User: The target is a helix-turn-helix domain containing DNA-binding protein from a Parcubacteria group bacterium.

Target sequence: MNDLKEELRDILLRHEGPEMAITAKTMAHMFGYKDDRAIRLAIRDLITEGLPVASLTENTPGYFIVTNRQQAEQYALSIKSRLISDAIRRRDFRRAADQWLTPAVQQKLI

Starting antibody Fv: VH: QVQLVQSGAEVKKPGSSVKVSCKASGGSLYSSSGWFSWVRQAPGQGLEWMGGINPSSGAINYAQKFQGRVTITADESTSTAYMELSSLRSEDTAVYYCARMSVSARYHVWGQGTTVTVSS VL: DIQMTQSPSSVSTSVGDRVTITCRASQDVYKFLAWYQQKPGKAPKLLIYDAFSPKSGVPSRFSGSGSGTDFTLTISTLQPEDFATYYCQQLWSRVYTFGGGTKVDIK

Backbone model:
């Protein structure tokens, strides 16, 4: 049985608000992991289970429990912004791939 | 509820080795987050952290004082951790505890202790 | 290894007194500091973790404070069952060093 998620729940409940944020790298260090992948995956599971864990930005990394609706909305908007960026990237990639993989019949006109 | 049950008392001669076991019962030893520490206490003395293992991450750490004499291992199939101390001296006479020292303190459990007596 | 210096080594005191125990780390351990109570013949019992957070079931008279290198355990109104030895332990460096202990005895 994997207790990591439940230990992280207990830790994160003591880190309310962005001023109390704790990084995934710090948590990985405390558990003896070489990187933070297990921590990030467990946090994703905690959010799915209803724990309102947010983070600020990559420049000020850290996870915290939201204490007001504004913090929750700010994080939700940052997620939405990434979704839009990924959708644009997907569109641009598809266009580039289509152009690159087009048969060379017309490319003879160089 | 998880319990840690340690092997029985031992009497050893100087220069020999001792291997103490610590078995988890009533639950999982191998949570990805659990640190299993070995702590000893000589008669009338304080607590001395010897080393610890996290079976899920594979991390092992030893206190500098015991580096080279202590070996800590864990066996997933039996839910058992082991501590072996070599080149025993009379100063190694102590009670040896295993403890789960989880990062969140959620799973903070101590074994009953194992008395090791080193005498000629 | 991080050295933990605990003071006083012993205190002789009476029921109802306020008891203060200090612990100093040789380097920054942030808030990752635990306090334990141990009675003779028993394994240690966790009282406080993360410098100030009481373990479930610990009486409110026990409180912890501090961060970085300097930490304090306070027993606000000593009870008869509180005569014991107390230890701090840092949990930052993954070499989880204990302090030397403080014996709290009846006067």
């Amino acid at each position: 049985m994997n207790d990591l998620k439940e230990e992280l729940r207990d830790i994160l409940l003591r880190h309310e608000g962005p001023e109390m944020a704790i990084t995934a790298k710090t948590m990985a260090h405390m558990f003896g992991y070489k990187d933070d992948r297990a921590i990030r995956l467990a946090i994703r599971d905690l959010i799915t289970e209803g724990l309102p864990v947010a983070s600020l930005t990559e420049n000020t990394p850290g996870y915290f429990i939201v204490t007001n609706r504004q913090q929750a909305e700010q994080y939700a908007l940052s997620i939405k912004s990434r979704l839009i960026s990924d959708a644009i990237r997907r569109r641009d990639f598809r266009r580039a791939a289509d152009q690159w993989l087009t048969p060379a019949v017309q490319q003879k006109l160089i | 509820q998880v319990q840690l049950v340690q092997s029985g008392a031992e009497v050893k001669k100087p220069g020999s080795s001792v291997k103490v076991s610590c078995k988890a019962s009533g639950g999982s030893l191998y949570s990805s987050s659990g640190w299993f520490s070995w702590v000893r206490q000589a008669p009338g003395q304080g607590l001395e952290w010897m080393g610890g293992i996290n079976p899920s991450s594979g991390a092992i750490n030893y206190a500098q004082k015991f580096q080279g004499r202590v070996t800590i291992t864990a066996d997933e199939s039996t839910s058992t951790a082991y501590m072996e101390l070599s080149s025993l001296r009379s100063e190694d006479t102590a009670v040896y505890y295993c403890a789960r020292m989880s990062v969140s303190a959620r799973y903070h459990v101590w074994g009953q202790g194992t008395t090791v007596t080193v005498s000629s | 290894d991080i050295q933990m210096t605990q003071s006083p080594s012993s205190v002789s005191t009476s029921v109802g007194d306020r008891v203060t125990i200090t612990c100093r780390a040789s380097q920054d351990v942030y808030k990752f500091l635990a306090w334990y109570q141990q009675k003779p013949g028993k394994a240690p019992k966790l009282l406080i973790y993360d410098a100030f957070s009481p373990k479930s079931g610990v009486p409110s008279r026990f409180s912890g404070s501090g961060s970085g290198t300097d930490f304090t355990l306070t027993i606000s109104t000593l009870q008869p069952e509180d005569f014991a030895t107390y230890y701090c332990q840092q949990l930052w460096s993954r070499v989880y060093t204990f302090g030397g202990g403080t014996k709290v005895d009846i006067k």

Expert: All structures and binding effects here are predictions rather than measurements, and may be mistaken.

User: Numbering sequentially along the heavy chain (HC) and light chain (LC), the first edit is HC S to V at position 104. What happens?

Expert: The starting antibody has no reliable placement, so the serine's contacts are unknown. The modelled interaction gets weaker. The variant cannot be placed either, leaving the cause unclear. The start remains the template, the design that receives the next edits.

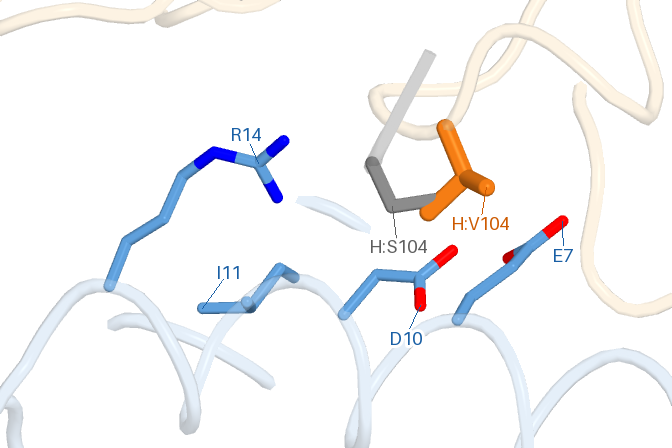
HC S to V at position 104, old side chain gray and new orange, with target E7, D10, I11 and R14 in blue. Throughout, dashed lines are the polar contacts of just the one model drawn; the text counts only contacts that most of the models share.

User: What about HC S to G at position 56, with LC K to R at position 31 and W to I at position 92?

Expert: The old contacts are again unknown. This round strengthens the modelled interaction and becomes the template. The antibody now has a defined placement: LC I92 rests against target T26 and M30, while HC G56 grazes target Y33 and LC R31 grazes target M20. Isoleucine may fit better than bulky tryptophan, but the edits share the credit.

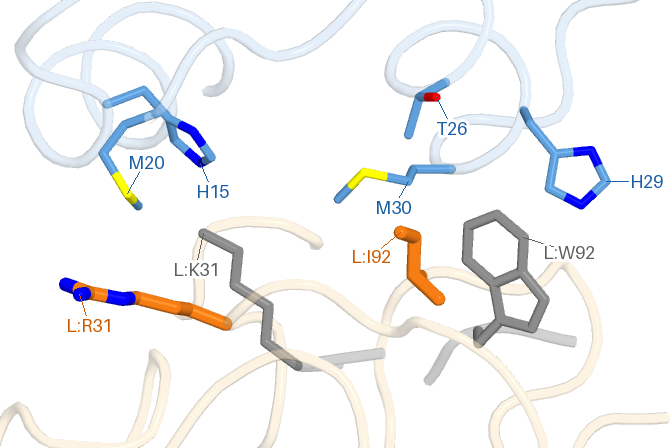
LC W to I at position 92 and K to R at position 31, with target M20, T26 and M30.

User: Next is HC N to K at position 54, with LC I to L at position 92 and R to K at position 94.

Expert: HC N54 hydrogen-bonds to the target's F31 backbone, LC I92 meets target T26 and M30, and LC R94 meets target H29. The modelled interaction gets far weaker, so the template stays. No dependable placement remains. Losing the asparagine's bond could contribute, though no edit is isolated.

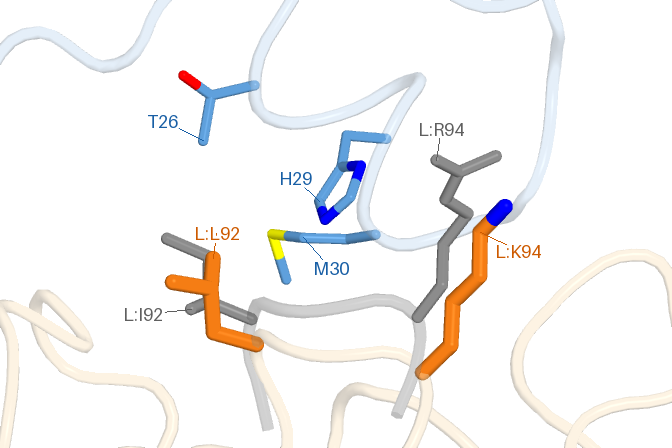
LC I to L at position 92 and R to K at position 94, with target T26, H29 and M30.

User: And HC S to R at position 57 and S to N at position 102, plus LC F to Y at position 32?

Expert: HC S57 bonds to the target's F31 backbone and lies against G32 and Y33, while HC S102 brushes target E7. LC F32 sits among target I11, H15, I22 and M30. The modelled interaction weakens, and the edits are dropped. The new placement is uncertain; larger side chains might crowd these sites.

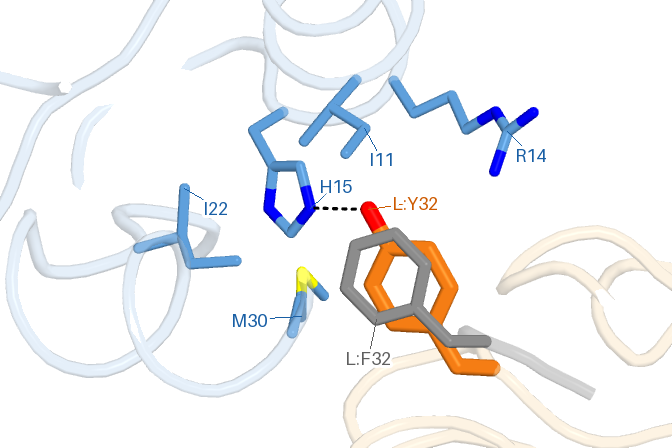
LC F to Y at position 32, with target I11, H15, I22 and M30.

User: How does HC G to K at position 34 fare?

Expert: The glycine has no consistent contact. The modelled interaction is about unchanged, so the template stands. Lysine forms salt bridges with target D3 and E7, and nearby HC serines gain hydrogen bonds. However, HC S104 loses a bond to target E7 and LC F32 leaves target H15, possibly cancelling the gains.

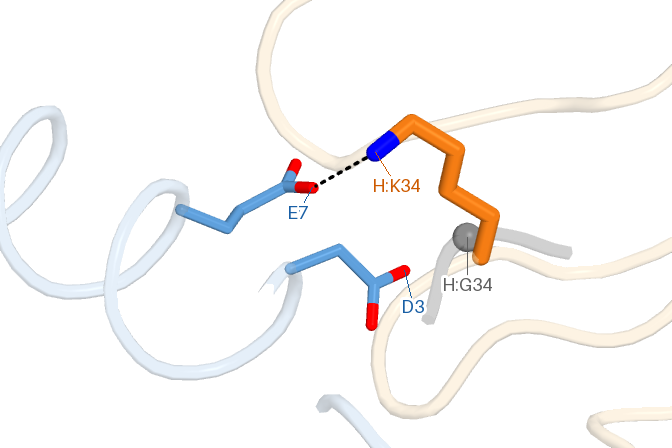
HC G to K at position 34, with target D3 and E7.

User: This round combines HC S to W at position 57, A to N at position 59 and V to I at position 103 with LC Y to W at position 49.

Expert: HC S57 and A59 lie along the target's F31 to Y33 stretch. HC V103 touches target M30 and F31, its backbone bonding to E7, and LC framework residue Y49 skims target R14. The modelled interaction holds about level, and nothing is kept.

HC N59 bonds to the target's G32 backbone, HC I103 adds target I11, and LC W49 covers target D10 and R14. But HC W57 retains only target Y33, and HC W35 loses its bond to the target's M30 backbone, suggesting an even trade.

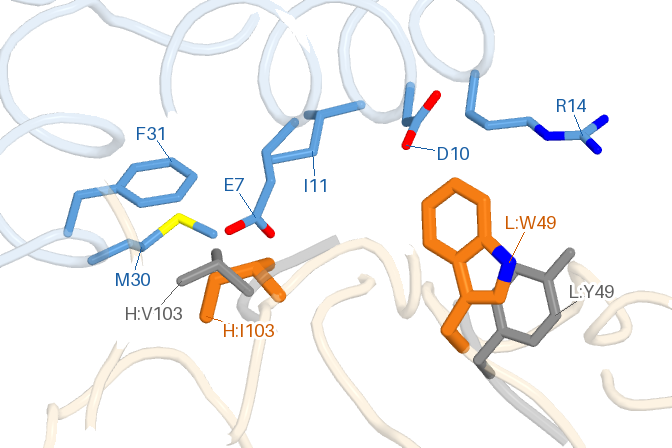
HC V to I at position 103 and LC Y to W at position 49, with target D10, I11, R14, M30 and F31.

User: What of HC S to Y at positions 32 and 104, with LC F to V at position 32 and Y to S at position 49?

Expert: HC S32 and LC Y49 lightly touch target D3 and R14, respectively. HC S104 bonds to target E7 and touches I11, while LC F32 covers the target patch around I22. The result is a weaker modelled interaction, leaving the template intact. New contacts cannot be assigned, but removing the phenylalanine ring plausibly costs hydrophobic packing.

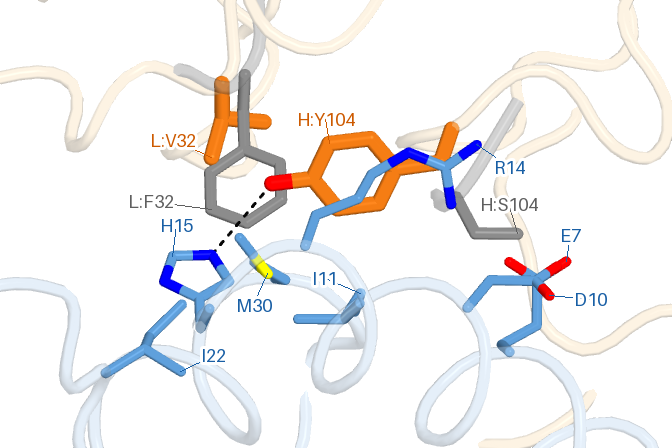
HC S to Y at position 104 and LC F to V at position 32, with target E7, I11, H15, I22 and M30.

User: And LC R to Y at position 94?

Expert: The arginine leans on target H29. The modelled interaction scarcely changes, so arginine stays. Tyrosine makes the same contact, which apparently needs no positive charge.

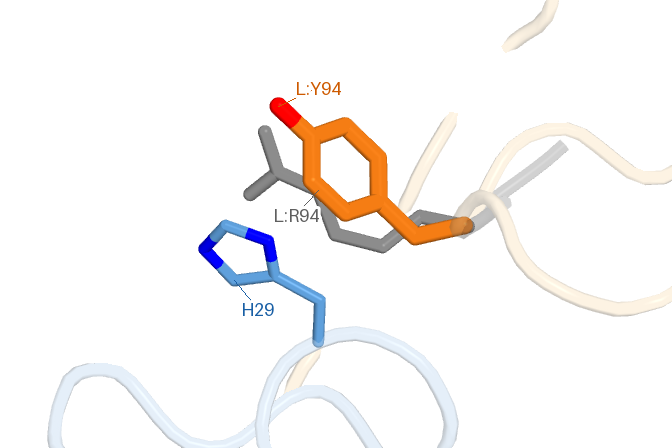
LC R to Y at position 94, with target H29.

User: What does HC V to P at position 103 do?

Expert: The valine contacts target M30 and F31 and makes a backbone hydrogen bond to E7. The modelled interaction gets stronger, and proline joins the template. Lacking a backbone NH, it gives up that bond but keeps the hydrophobic contacts. LC R31 gains a bond to the target's R14 backbone, and LC R94 reaches target G32. Proline may stiffen CDR-H3 in a favorable shape.

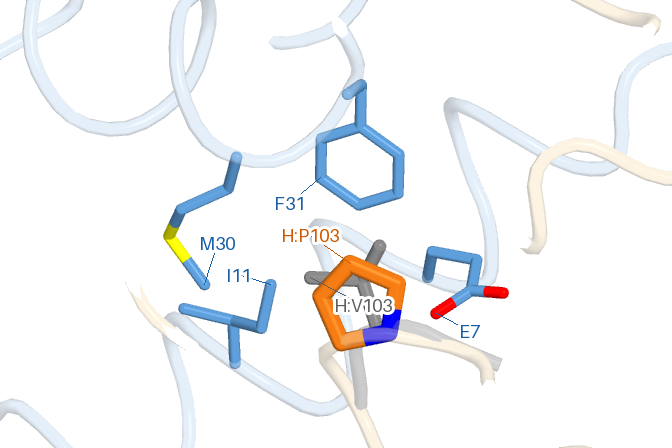
HC V to P at position 103, with target E7, M30 and F31.

User: Next is LC R to K at position 31.

Expert: The arginine bonds to the target's R14 backbone and touches M20. The modelled interaction is much the same, and the template keeps arginine. Lysine retains only the target M20 contact, so the bond seems dispensable.

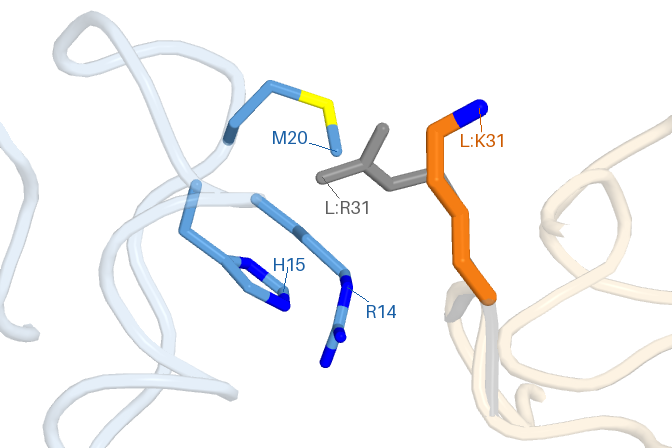
LC R to K at position 31, with target R14 and M20.

User: How about LC R to M at position 94?

Expert: The arginine now touches target H29 and G32. With little change in the modelled interaction, the edit is not adopted. Methionine keeps target H29, again suggesting that charge matters little here.

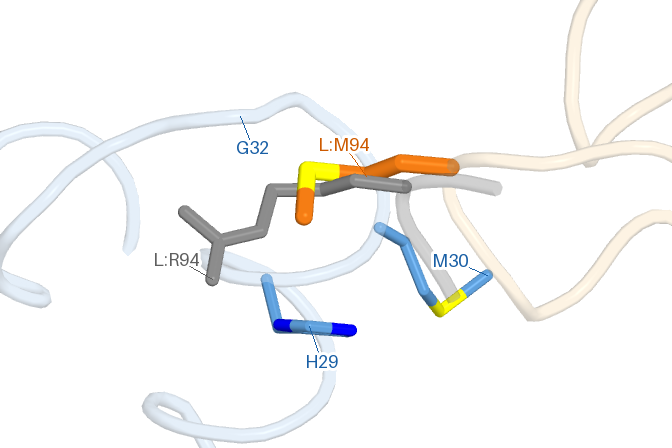
LC R to M at position 94, with target H29, M30 and G32.

User: Now take HC S to R at position 102 and S to V at position 104, with LC Y to D at position 30 and R to P at position 94.

Expert: Both serines hydrogen-bond to target E7, LC Y30 rests on target H15, and LC R94 meets target H29 and G32. Together the edits make the modelled interaction stronger, and all enter the template.

HC R102 forms a salt bridge with target E7, LC D30 hydrogen-bonds to target H15, and LC P94 takes up contact with target M30 as LC I92 loses it. HC V104 only grazes target E7, D10 and I11. Charge pairing may help, but no edit earns separate credit, and the valine alone was unfavorable in the starting design.

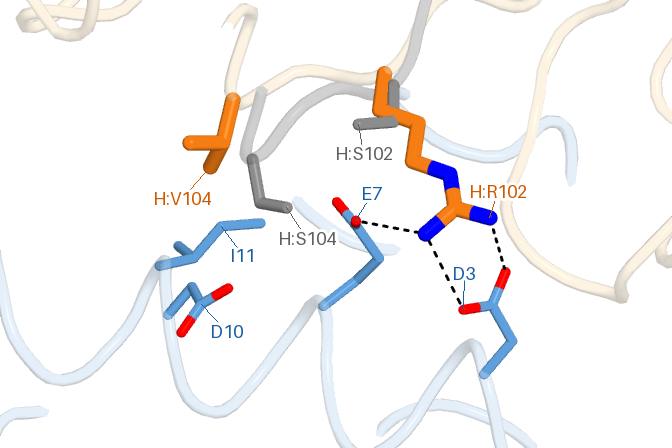
HC S to V at position 104 and S to R at position 102, with target D3, E7, D10 and I11.

User: And HC Y to K at position 107?

Expert: The tyrosine lies against target D10 and hydrogen-bonds to it. The modelled interaction grows stronger, giving a new template. Lysine forms salt bridges with target E7 and D10, and HC S33 gains a backbone bond to target D3. A flexible positive side chain probably suits acids spaced a helical turn apart.

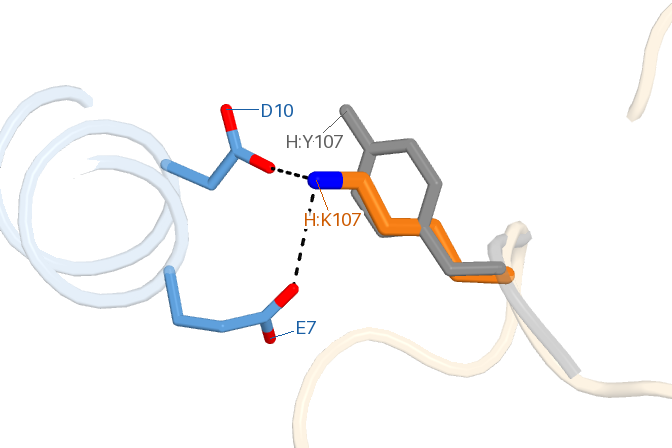
HC Y to K at position 107, with target E7 and D10.

User: What about HC R to G at position 106?

Expert: The arginine forms a salt bridge with target D10. The modelled interaction gets weaker, so arginine is retained. Glycine makes no lasting contact, and HC K107 also loses target D10. Lost charge pairing, perhaps with a looser loop, is the likely cause.

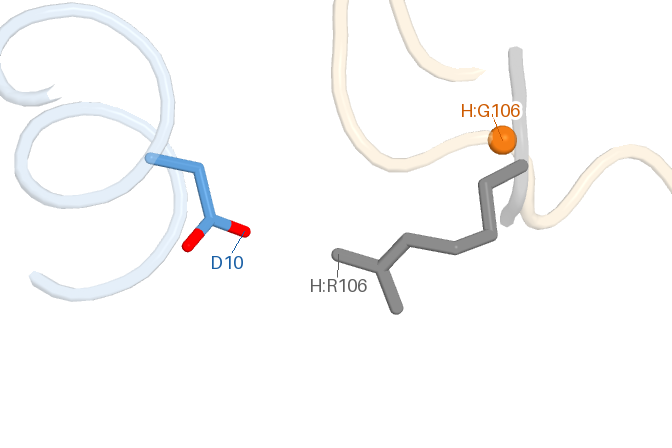
HC R to G at position 106, with target D10.

User: And HC G to V at position 56 and S to A at position 57, with LC D to P at position 50 and I to V at position 92?

Expert: HC G56 brushes target Y33, and HC S57 bonds to the target's F31 and G32 backbone. LC D50 pairs with target R14, and LC I92 touches target T26. The modelled interaction becomes much weaker, and the template stands.

HC V56 still only brushes target Y33, and LC V92 shifts to target M30. HC A57 keeps its packing but lacks the bonding hydroxyl, LC P50 loses the salt bridge, and HC K107 releases target D10. These polar losses may jointly explain the drop.

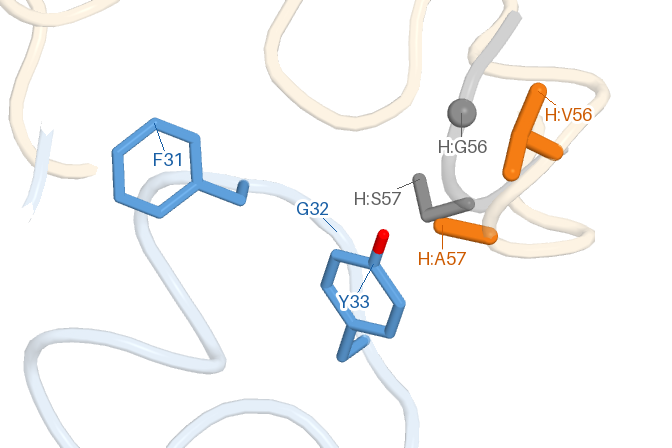
HC S to A at position 57 and G to V at position 56, with target F31, G32 and Y33.

User: Which design is best overall?

Expert: The one completed by HC Y to K at position 107: VH: QVQLVQSGAEVKKPGSSVKVSCKASGGSLYSSSGWFSWVRQAPGQGLEWMGGINPGSGAINYAQKFQGRVTITADESTSTAYMELSSLRSEDTAVYYCARMRPVARKHVWGQGTTVTVSS VL: DIQMTQSPSSVSTSVGDRVTITCRASQDVDRFLAWYQQKPGKAPKLLIYDAFSPKSGVPSRFSGSGSGTDFTLTISTLQPEDFATYYCQQLISPVYTFGGGTKVDIK

It carries HC G56, R102, P103, V104 and K107, and LC D30, R31, I92 and P94. Its modelled interaction is far stronger than the start's, with moderate confidence in the interface.

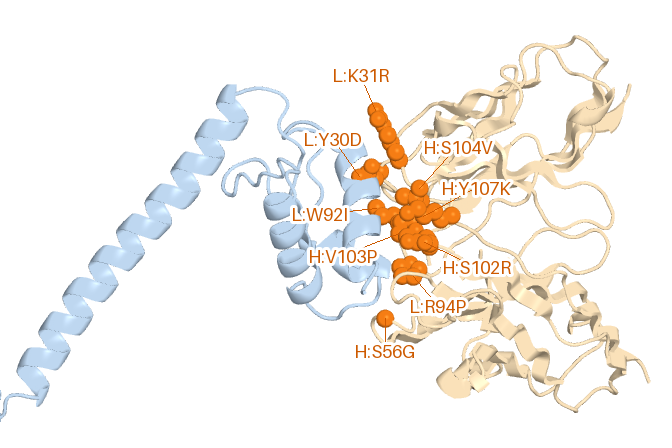
The final complex, target pale blue and binder pale orange, with side chains that differ from the start as orange spheres.

User: What does this target want from a binder?

Expert: The predictions favor positive side chains at HC 102, 106 and 107, facing the target's acidic D3, E7 and D10. Next to these, HC P103 and aromatic LC F32 cover the hydrophobic patch of target I11, I22, M30 and F31, with nonpolar LC I92 and P94 on target T26 and M30.

HC W35, N54 and S57 supply hydrogen bonds to the target backbone from M30 to G32, while acidic LC D30 and D50 meet target H15 and R14. LC 94 tolerates varied side chains, and LC 31 accepts arginine or lysine.

The predictions argue against glycine at HC 106 and, less certainly because those edits came in groups, against replacing HC N54, LC F32 or LC D50, or putting alanine at HC 57. Added contacts need not help when they displace existing ones.